The target is a DUF2653 domain-containing protein, possibly just one domain of it. Its site spans helices, a strand and nearby loops, and mixes hydrophobic side chains with charged ones.

Target sequence: METIKISEQELINALCIYIAEKRQVGPEEVLVELMYDDDYGFSAEVEVNGRQQILIQANLIEALRLLLDREYNVNPFAARLQLELDDEEGIYALAKFNNSDD

Starting minibinder, 91 residues: SNKTLEEIIELVKKGGESQLEETLEVLYNFAEENGIKIPRQEPGDVEDAYFQIERILLLILMVVAMEKLGFTPEEIYELKKEAMEKNKKNR

Structure prediction before any mutation:
């Protein structure tokens, strides 16, 4: 078992789906802007029907778990999830899984 | 004035549209008492208020239940899920 890399676009898409289900709209109706701040860390601003909300890192992690469950068909709680910021790749995520043989 | 984690979870479960503002204030105060930084955001409507309750509860569970009391991420997910399902039934 290894590391799954979740690109910035895939993370944005996951957030669209996550919010779409909570707001009962289509994912294409959700606008997402990923952000990083030294005081608050990773976050996102989402907009649905002209209304904006701030998602905190915990919301981002929930969206990533939904993605892992539905698209990757893995146990999302078996993963250590890390958000990363890179000049070239933007804001992306790593899902790291351990094999427990000990 | 100090509430326990269990009292916070039970407050969320009760729901009630007429008490949303009070519930949010209690949750923000509990978070602050536990050293949790969360930007205050005025809800634009009732649905925003319920979303913010879930957001604050999730962060409280991560910091207090998981980091301080040793709950696993799956236990946190189940506690949050149960509380929000009960909240939705009581709306």
């Amino acid at each position: 078992m290894e590391t799954i890399k979740i690109s910035e676009q895939e993370l944005i898409n996951a957030l669209c789906i996550y919010i779409a289900e909570k707001r009962q709209v289509g994912p294409e109706e959700v606008l997402v802007e990923l952000m990083y701040d030294d005081d608050y860390g990773f976050s996102a601003e989402v907009e649905v029907n002209g209304r904006q909300q701030i998602l905190i890192q915990a919301n981002l992690i929930e969206a990533l778990r939904l993605l892992l469950d539905r698209e990757y068909n893995v146990n999302p709680f078996a993963a250590r999830l890390q958000l990363e910021l890179d000049d070239e790749e933007g804001i992306y995520a790593l899902a790291k899984f351990n094999n427990s043989d000990d | 004035s100090n509430k326990t984690l269990e009292e916070i979870i039970e407050l969320v479960k009760k729901g009630g549209e007429s008490q949303l503002e009070e519930t949010l204030e209690v949750l923000y105060n509990f978070a602050e008492e536990n050293g949790i930084k969360i930007p205050r955001q005025e809800p634009g409507d009732v649905e925003d208020a319920y979303f913010q309750i879930e957001r604050i509860l999730l962060l409280i569970l991560m910091v207090v239940a998981m980091e301080k009391l040793g709950f696993t991420p799956e236990e946190i997910y189940e506690l949050k899920k149960e509380a929000m399902e009960k909240n939705k039934k009581n709306r």

On the target, the strand runs from R51 to L55 and leads through I56 into a helix carrying A58 and E62. Target K22 and R23 add positive charge, while Y40 and F77 offer aromatic surfaces. The binder meets the site with its third and fourth helices and the loop before them. All structures here are computed, so every effect on binding is a prediction rather than a measurement. Each candidate makes substitutions in the baseline, the best binder so far.

## Candidate 1

Q41->S/L59->F leaves the binder with much weaker predicted binding. In the baseline, binder Q41 only grazes the target strand, and L59 in helix 3 rests on target I56. The variant has no reliable modelled placement, so the effects of the shorter loop side chain and the bulkier ring cannot be separated.

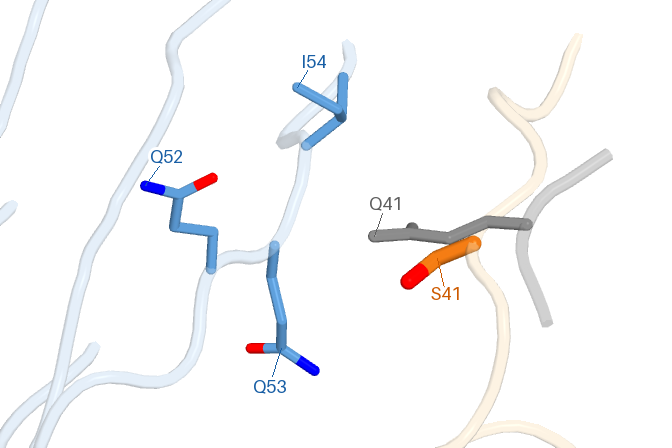
Q41->S overlaid on the baseline pose, with the old side chain gray, the new one orange, and target Q52, Q53 and I54 blue. In every panel, a dashed line is a polar contact in that particular model; some don't hold up in repeat predictions, and the text doesn't count them.

## Candidate 2

Q41->F/F51->H versus the baseline is predicted to be much weaker. Binder F51, in helix 3, normally nestles among target I19, K22, Q53 and L55. The smaller, more polar histidine may suit that largely nonpolar surface poorly, but no dependable complex emerges, and the loop substitution could also contribute.

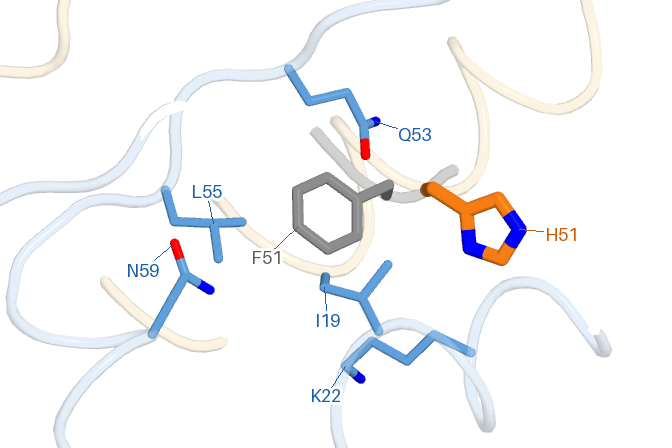
F51->H overlaid on the baseline pose, with target I19, K22, Q53, L55 and N59.

## Candidate 3

Variant D48->V brings a large loss in predicted affinity. Binder D48, in helix 3, forms a salt bridge with target R23 and a hydrogen bond to target Q53. A valine side chain can make neither, which probably explains why the variant cannot be placed with confidence.

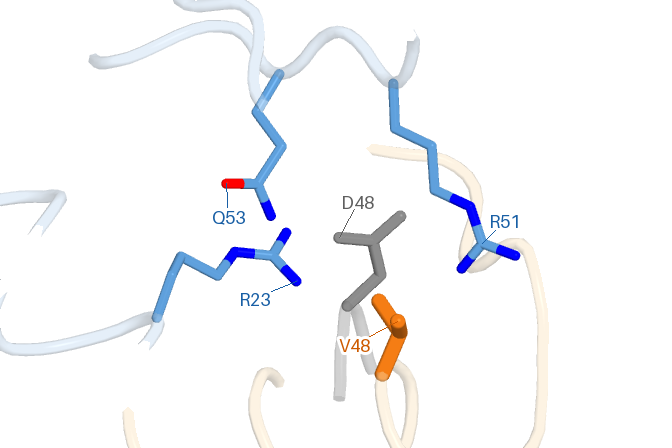
D48->V overlaid on the baseline pose, with target R23, R51 and Q53.

## Candidate 4

The Q41->W form is expected to grip the target far less tightly. The light contact of binder Q41 with target Q52, Q53 and I54 does not explain so large an effect. Tryptophan may be too bulky beside the strand, though its placement is uncertain.

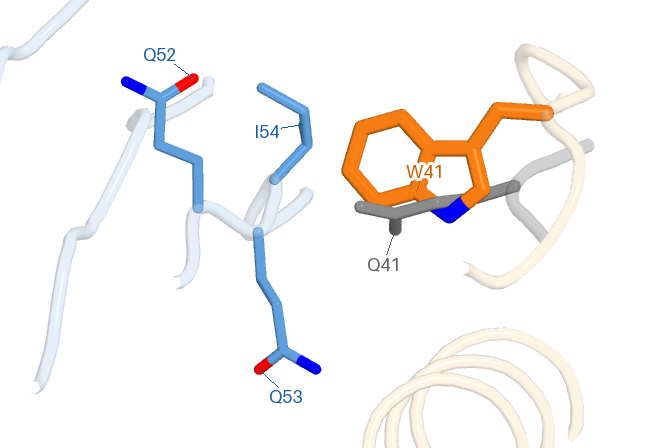
Q41->W beside target Q52, Q53 and I54.

## Candidate 5

With K80->R, predicted binding deteriorates relative to the baseline. Binder K80, in helix 4, pairs with target E62 while lying near the like-charged target K22. Arginine keeps the charge, so its broader tip may be the difficulty, but there is no trustworthy pose to confirm this.

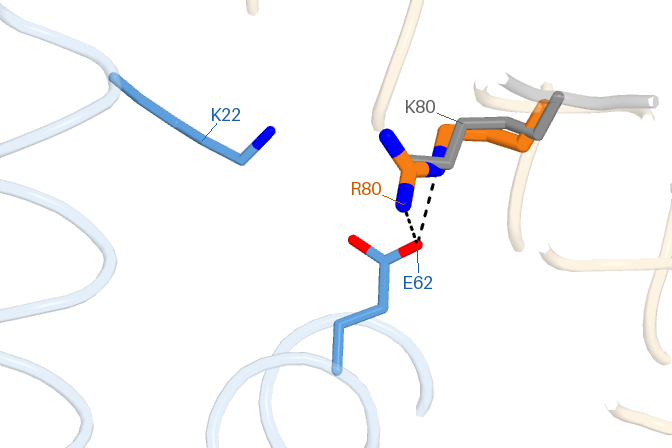
K80->R with target K22 and E62.

## Candidate 6

L58->M/Y77->G makes a much weaker binder in the prediction. Binder L58 lies against target A58 and E62, and binder Y77 against target F77. Glycine removes the ring and may loosen helix 4, while methionine is more flexible than leucine. Either could account for the unresolved binding mode.

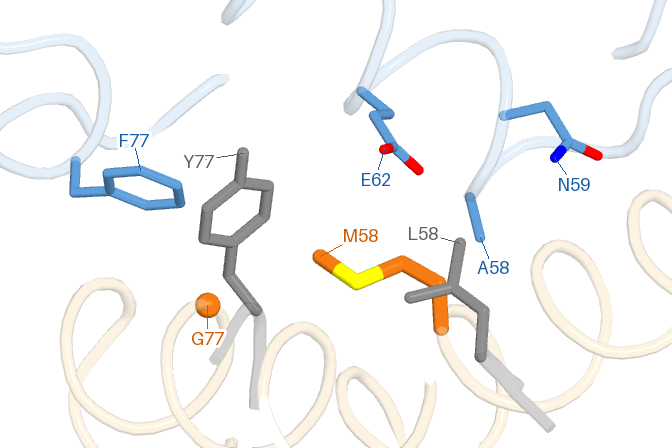
L58->M/Y77->G with target A58, N59, E62 and F77.

## Candidate 7

Against the baseline, F51->K is computed to be much weaker. The ring that lay among target I19, K22, Q53 and L55 is gone, and no convincing complex forms. Lysine probably covers this patch poorly and brings positive charge close to target K22 and R23.

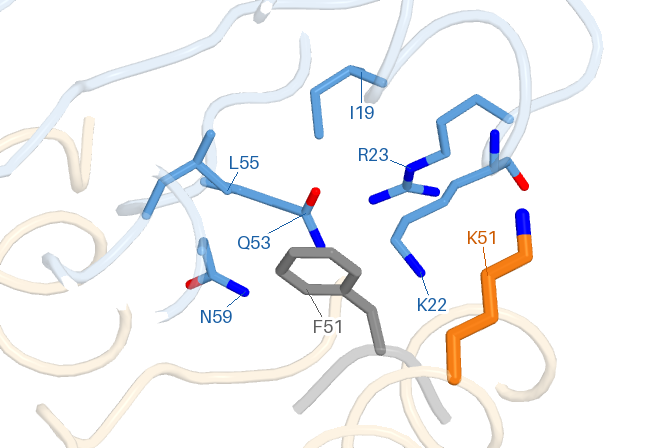
F51->K overlaid on the baseline pose, with target I19, K22, R23, Q53, L55 and N59.

## Candidate 8

Variant Q41->F/Y77->G gives a steep loss in predicted affinity. It introduces a ring where binder Q41 skims the target strand and removes the one that meets target F77. Both substitutions have appeared in other losing pairs, but neither alone, and the bound arrangement is again uncertain.

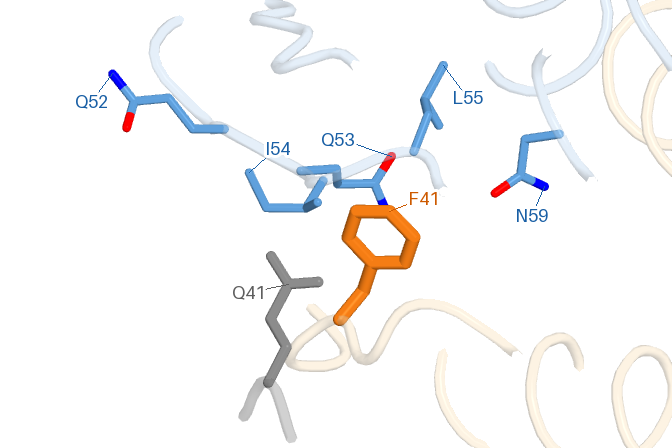
Q41->F overlaid on the baseline pose, with target Q52, Q53, I54, L55 and N59.

## Candidate 9

The G44->Y/V63->A form is predicted to grip the target more tightly. In the binder loop, G44 hardly reaches target R51, whereas Y44 lies against target R51 and Q52 and hydrogen-bonds to the latter's backbone. Binder position 63, in helix 3, has no lasting target contact with either side chain. The contacts suggest that tyrosine helps, although this pair alone cannot establish it. Both substitutions enter the baseline.

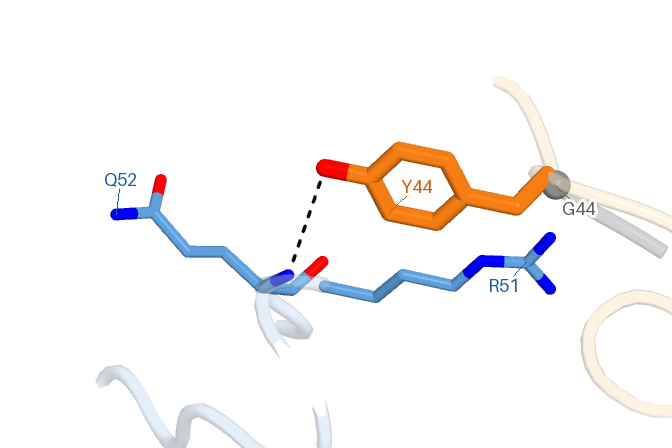
G44->Y with target R51 and Q52.

## Candidate 10

With F51->L/E74->D, modelled binding deteriorates sharply. Leucine keeps binder position 51 hydrophobic but offers less surface to the patch around target L55. Aspartate shortens binder E74, which touches target F77 from helix 4. Lost reach at either position is plausible, but the variant has no reliable pose.

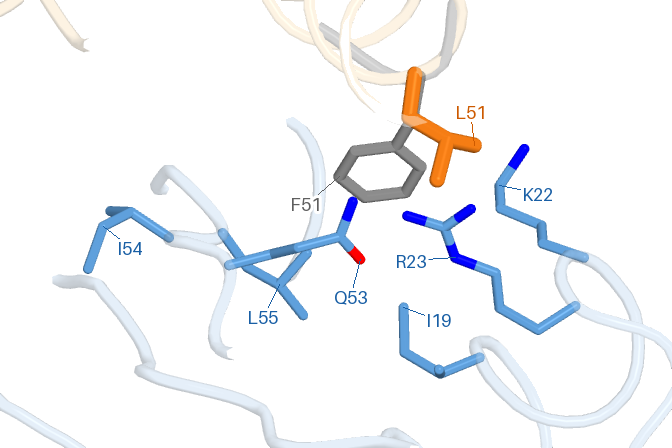
F51->L overlaid on the baseline pose, with target I19, K22, R23, Q53, I54 and L55.

## Candidate 11

Q52->K/E54->Q leaves the binder weaker in the prediction. In helix 3, binder Q52 only brushes target Q53, while K52 hydrogen-bonds to the backbone of target Q52. Binder E54 has a salt bridge to target K22, while Q54 holds no steady contact.

The binder also shifts. Its E47 gains a salt bridge to target R51, its D48 packs against that same arginine, and its R55 meets target Q53. In exchange, binder P39 leaves target I56, and binder Q41 and Y44 lose their hydrogen bonds to the target Q52 backbone. The new contacts apparently do not repay the lost ones.

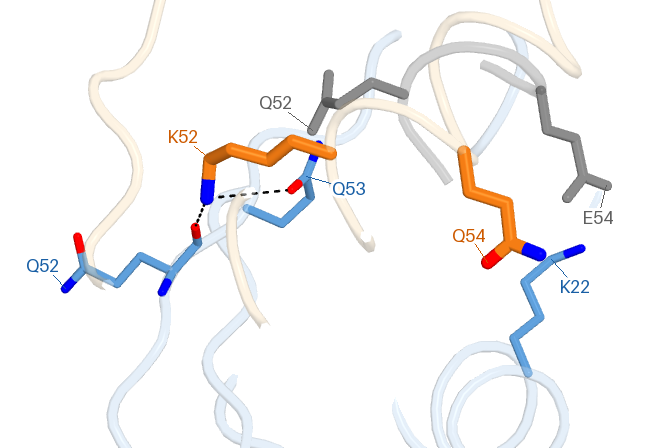
Binder Q52->K/E54->Q with target K22, Q52 and Q53.

## Candidate 12

K37->L/M62->L versus the baseline is much weaker as modelled. Binder K37, in the loop, forms a salt bridge with target D39 and leans on target Y40, while binder M62 touches target A58. The first leucine removes a charge pair and the second changes the packing shape. With no clear bound structure, their shares are unknown.

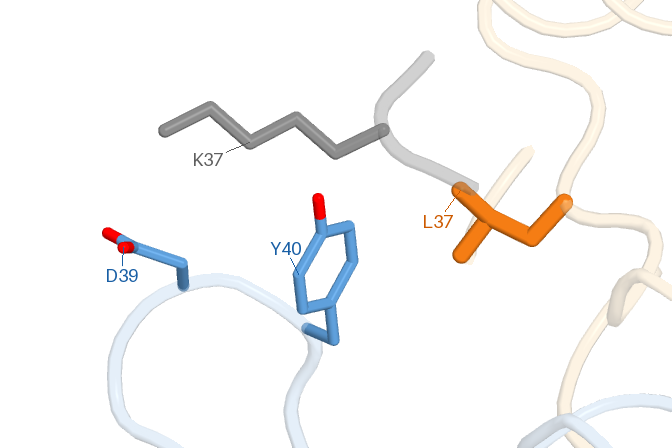
K37->L overlaid on the baseline pose, with target D39 and Y40.

## Candidate 13

Variant A63->V yields a large gain in predicted affinity. The contacts do not explain it: neither residue steadily touches the target, and binder Q41 even loses its hydrogen bond to the target Q52 backbone. Valine may support helix 3 through better packing within the binder. This becomes the baseline, and since it differs from the start only by G44->Y, it also isolates the benefit of that tyrosine.

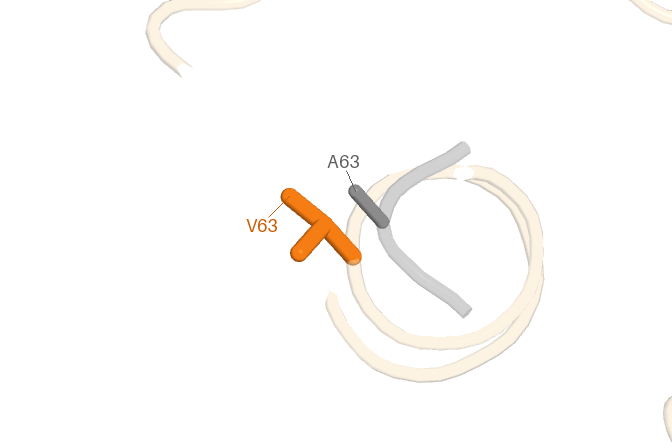
A63->V, with no target residue near enough to draw.

## Candidate 14

The P39->I/K80->I form is expected to hold the target far less tightly. Binder P39 sits against target Y40 and I56 and may stiffen the loop, while binder K80 pairs with target E62. Isoleucine supplies neither proline's constraint nor lysine's charge, and either change might underlie the poorly defined complex.

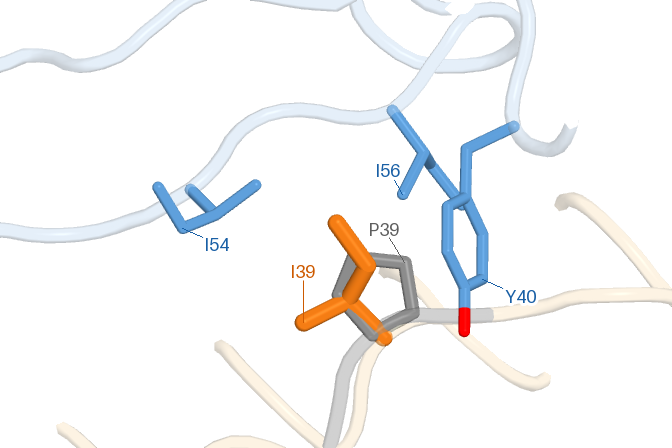
P39->I with target Y40, I54 and I56.

## Candidate 15

For Y44->E/Y77->G, predicted binding deteriorates greatly relative to the baseline. Binder Y44 lies on target R51 and bonds to the target Q52 backbone, and binder Y77 meets target F77. The pair strips rings from two separate parts of the interface, and no credible placement remains.

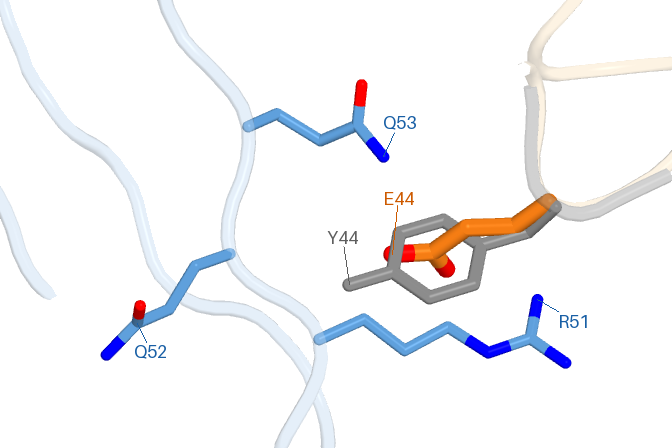
Y44->E overlaid on the baseline pose, with target R51, Q52 and Q53.

## Candidate 16

Y44->E alone leaves a binder predicted to be much weaker. Glutamate does form a salt bridge with target R51, but gives up tyrosine's packing on that residue and the hydrogen bond to the target Q52 backbone. A charge pair that competes with water is probably a poor replacement for those contacts.

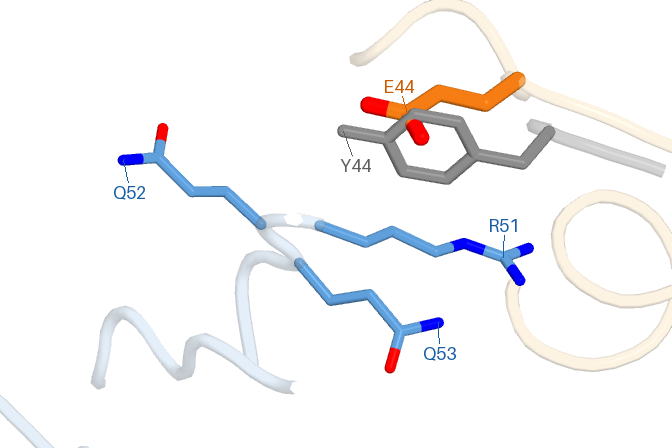
Y44->E with target R51, Q52 and Q53.

## Candidate 17

Against the baseline, R55->S/F71->Y is predicted to be much stronger. Binder R55, in helix 3, touches target I56 and hydrogen-bonds to the target I54 backbone. S55 keeps the I56 contact and bonds to target N59 instead. Elsewhere, binder I38 stops packing against target I56, as does binder Q41 against target Q53.

A small polar residue may fit more easily here than a long charged one. Binder loop position 71 has no steady target contact before or after, but could act through the fold, so the credit stays with the pair. Both are carried forward.

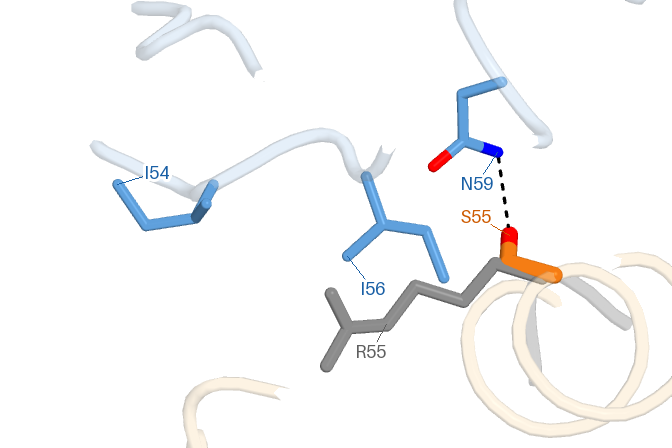
R55->S with target I54, I56 and N59.

## Candidate 18

Variant Y44->E/M62->Y shows a loss in predicted affinity. Binder Y62 keeps methionine's contacts with target A58 and I61 and adds a hydrogen bond to target R65. Binder E44, however, retains none of tyrosine's hold on target R51, Q52 and Q53, and binder D45 loses its salt bridge to target R51. Candidate 16 makes Y44->E the likely cause, while the value of Y62 alone remains open.

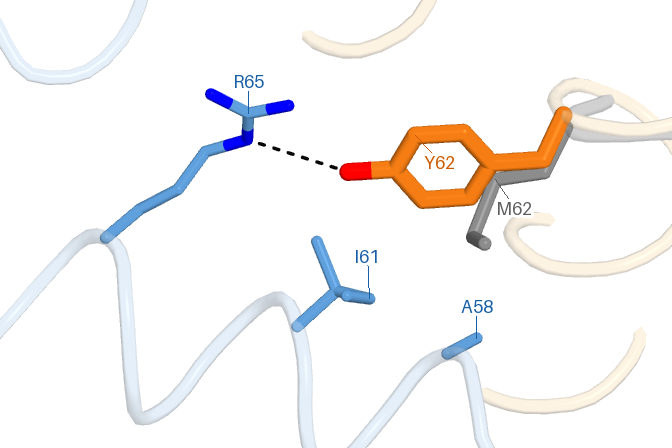
M62->Y with target A58, I61 and R65.

## What the predictions favor

The best design is candidate 17, which carries G44->Y/R55->S/F71->Y and is predicted to bind far better than the start.

Final sequence: SNKTLEEIIELVKKGGESQLEETLEVLYNFAEENGIKIPRQEPYDVEDAYFQIESILLLILMVVAMEKLGYTPEEIYELKKEAMEKNKKNR

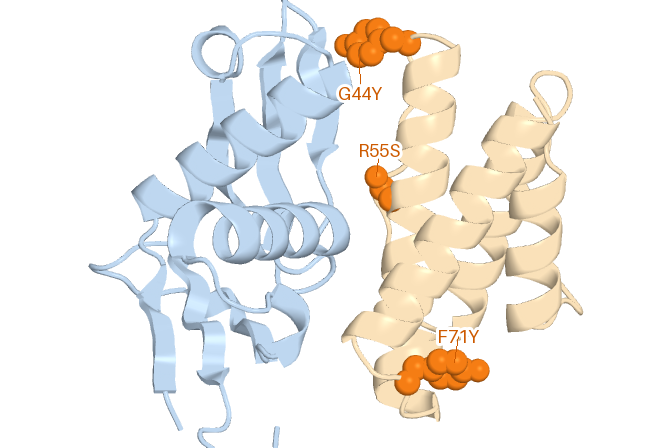
The final complex, with the target pale blue, the binder pale orange, and side chains that differ from the start as orange spheres.

Along the target strand, the predictions favor tyrosine at binder position 44, for packing and a hydrogen bond to the target backbone, and glutamine at 41. In helix 3, they favor an aromatic F51 against target Y18, K22 and L55, with hydrophobic binder L58, L59 and M62 covering the area around target I56, A58 and I61. Binder S55, next to target N59, is favored together with Y71. Binder P39 meets target Y40, and binder E74 and Y77 meet target F77, though these three, like 58, 59 and 62, are only varied in pairs.

The favored design also matches charges, pairing binder K37, D45, D48 and K80 with target D39, R51, R23 and E62, respectively. Single substitutions support keeping D48 and K80 in particular.

The predictions argue against tryptophan at binder position 41, glutamate at 44, valine at 48, lysine at 51 and arginine at 80, and against every tested pair with glycine at 77. They also prefer valine to alanine at 63, even though that position has no steady contact with the target.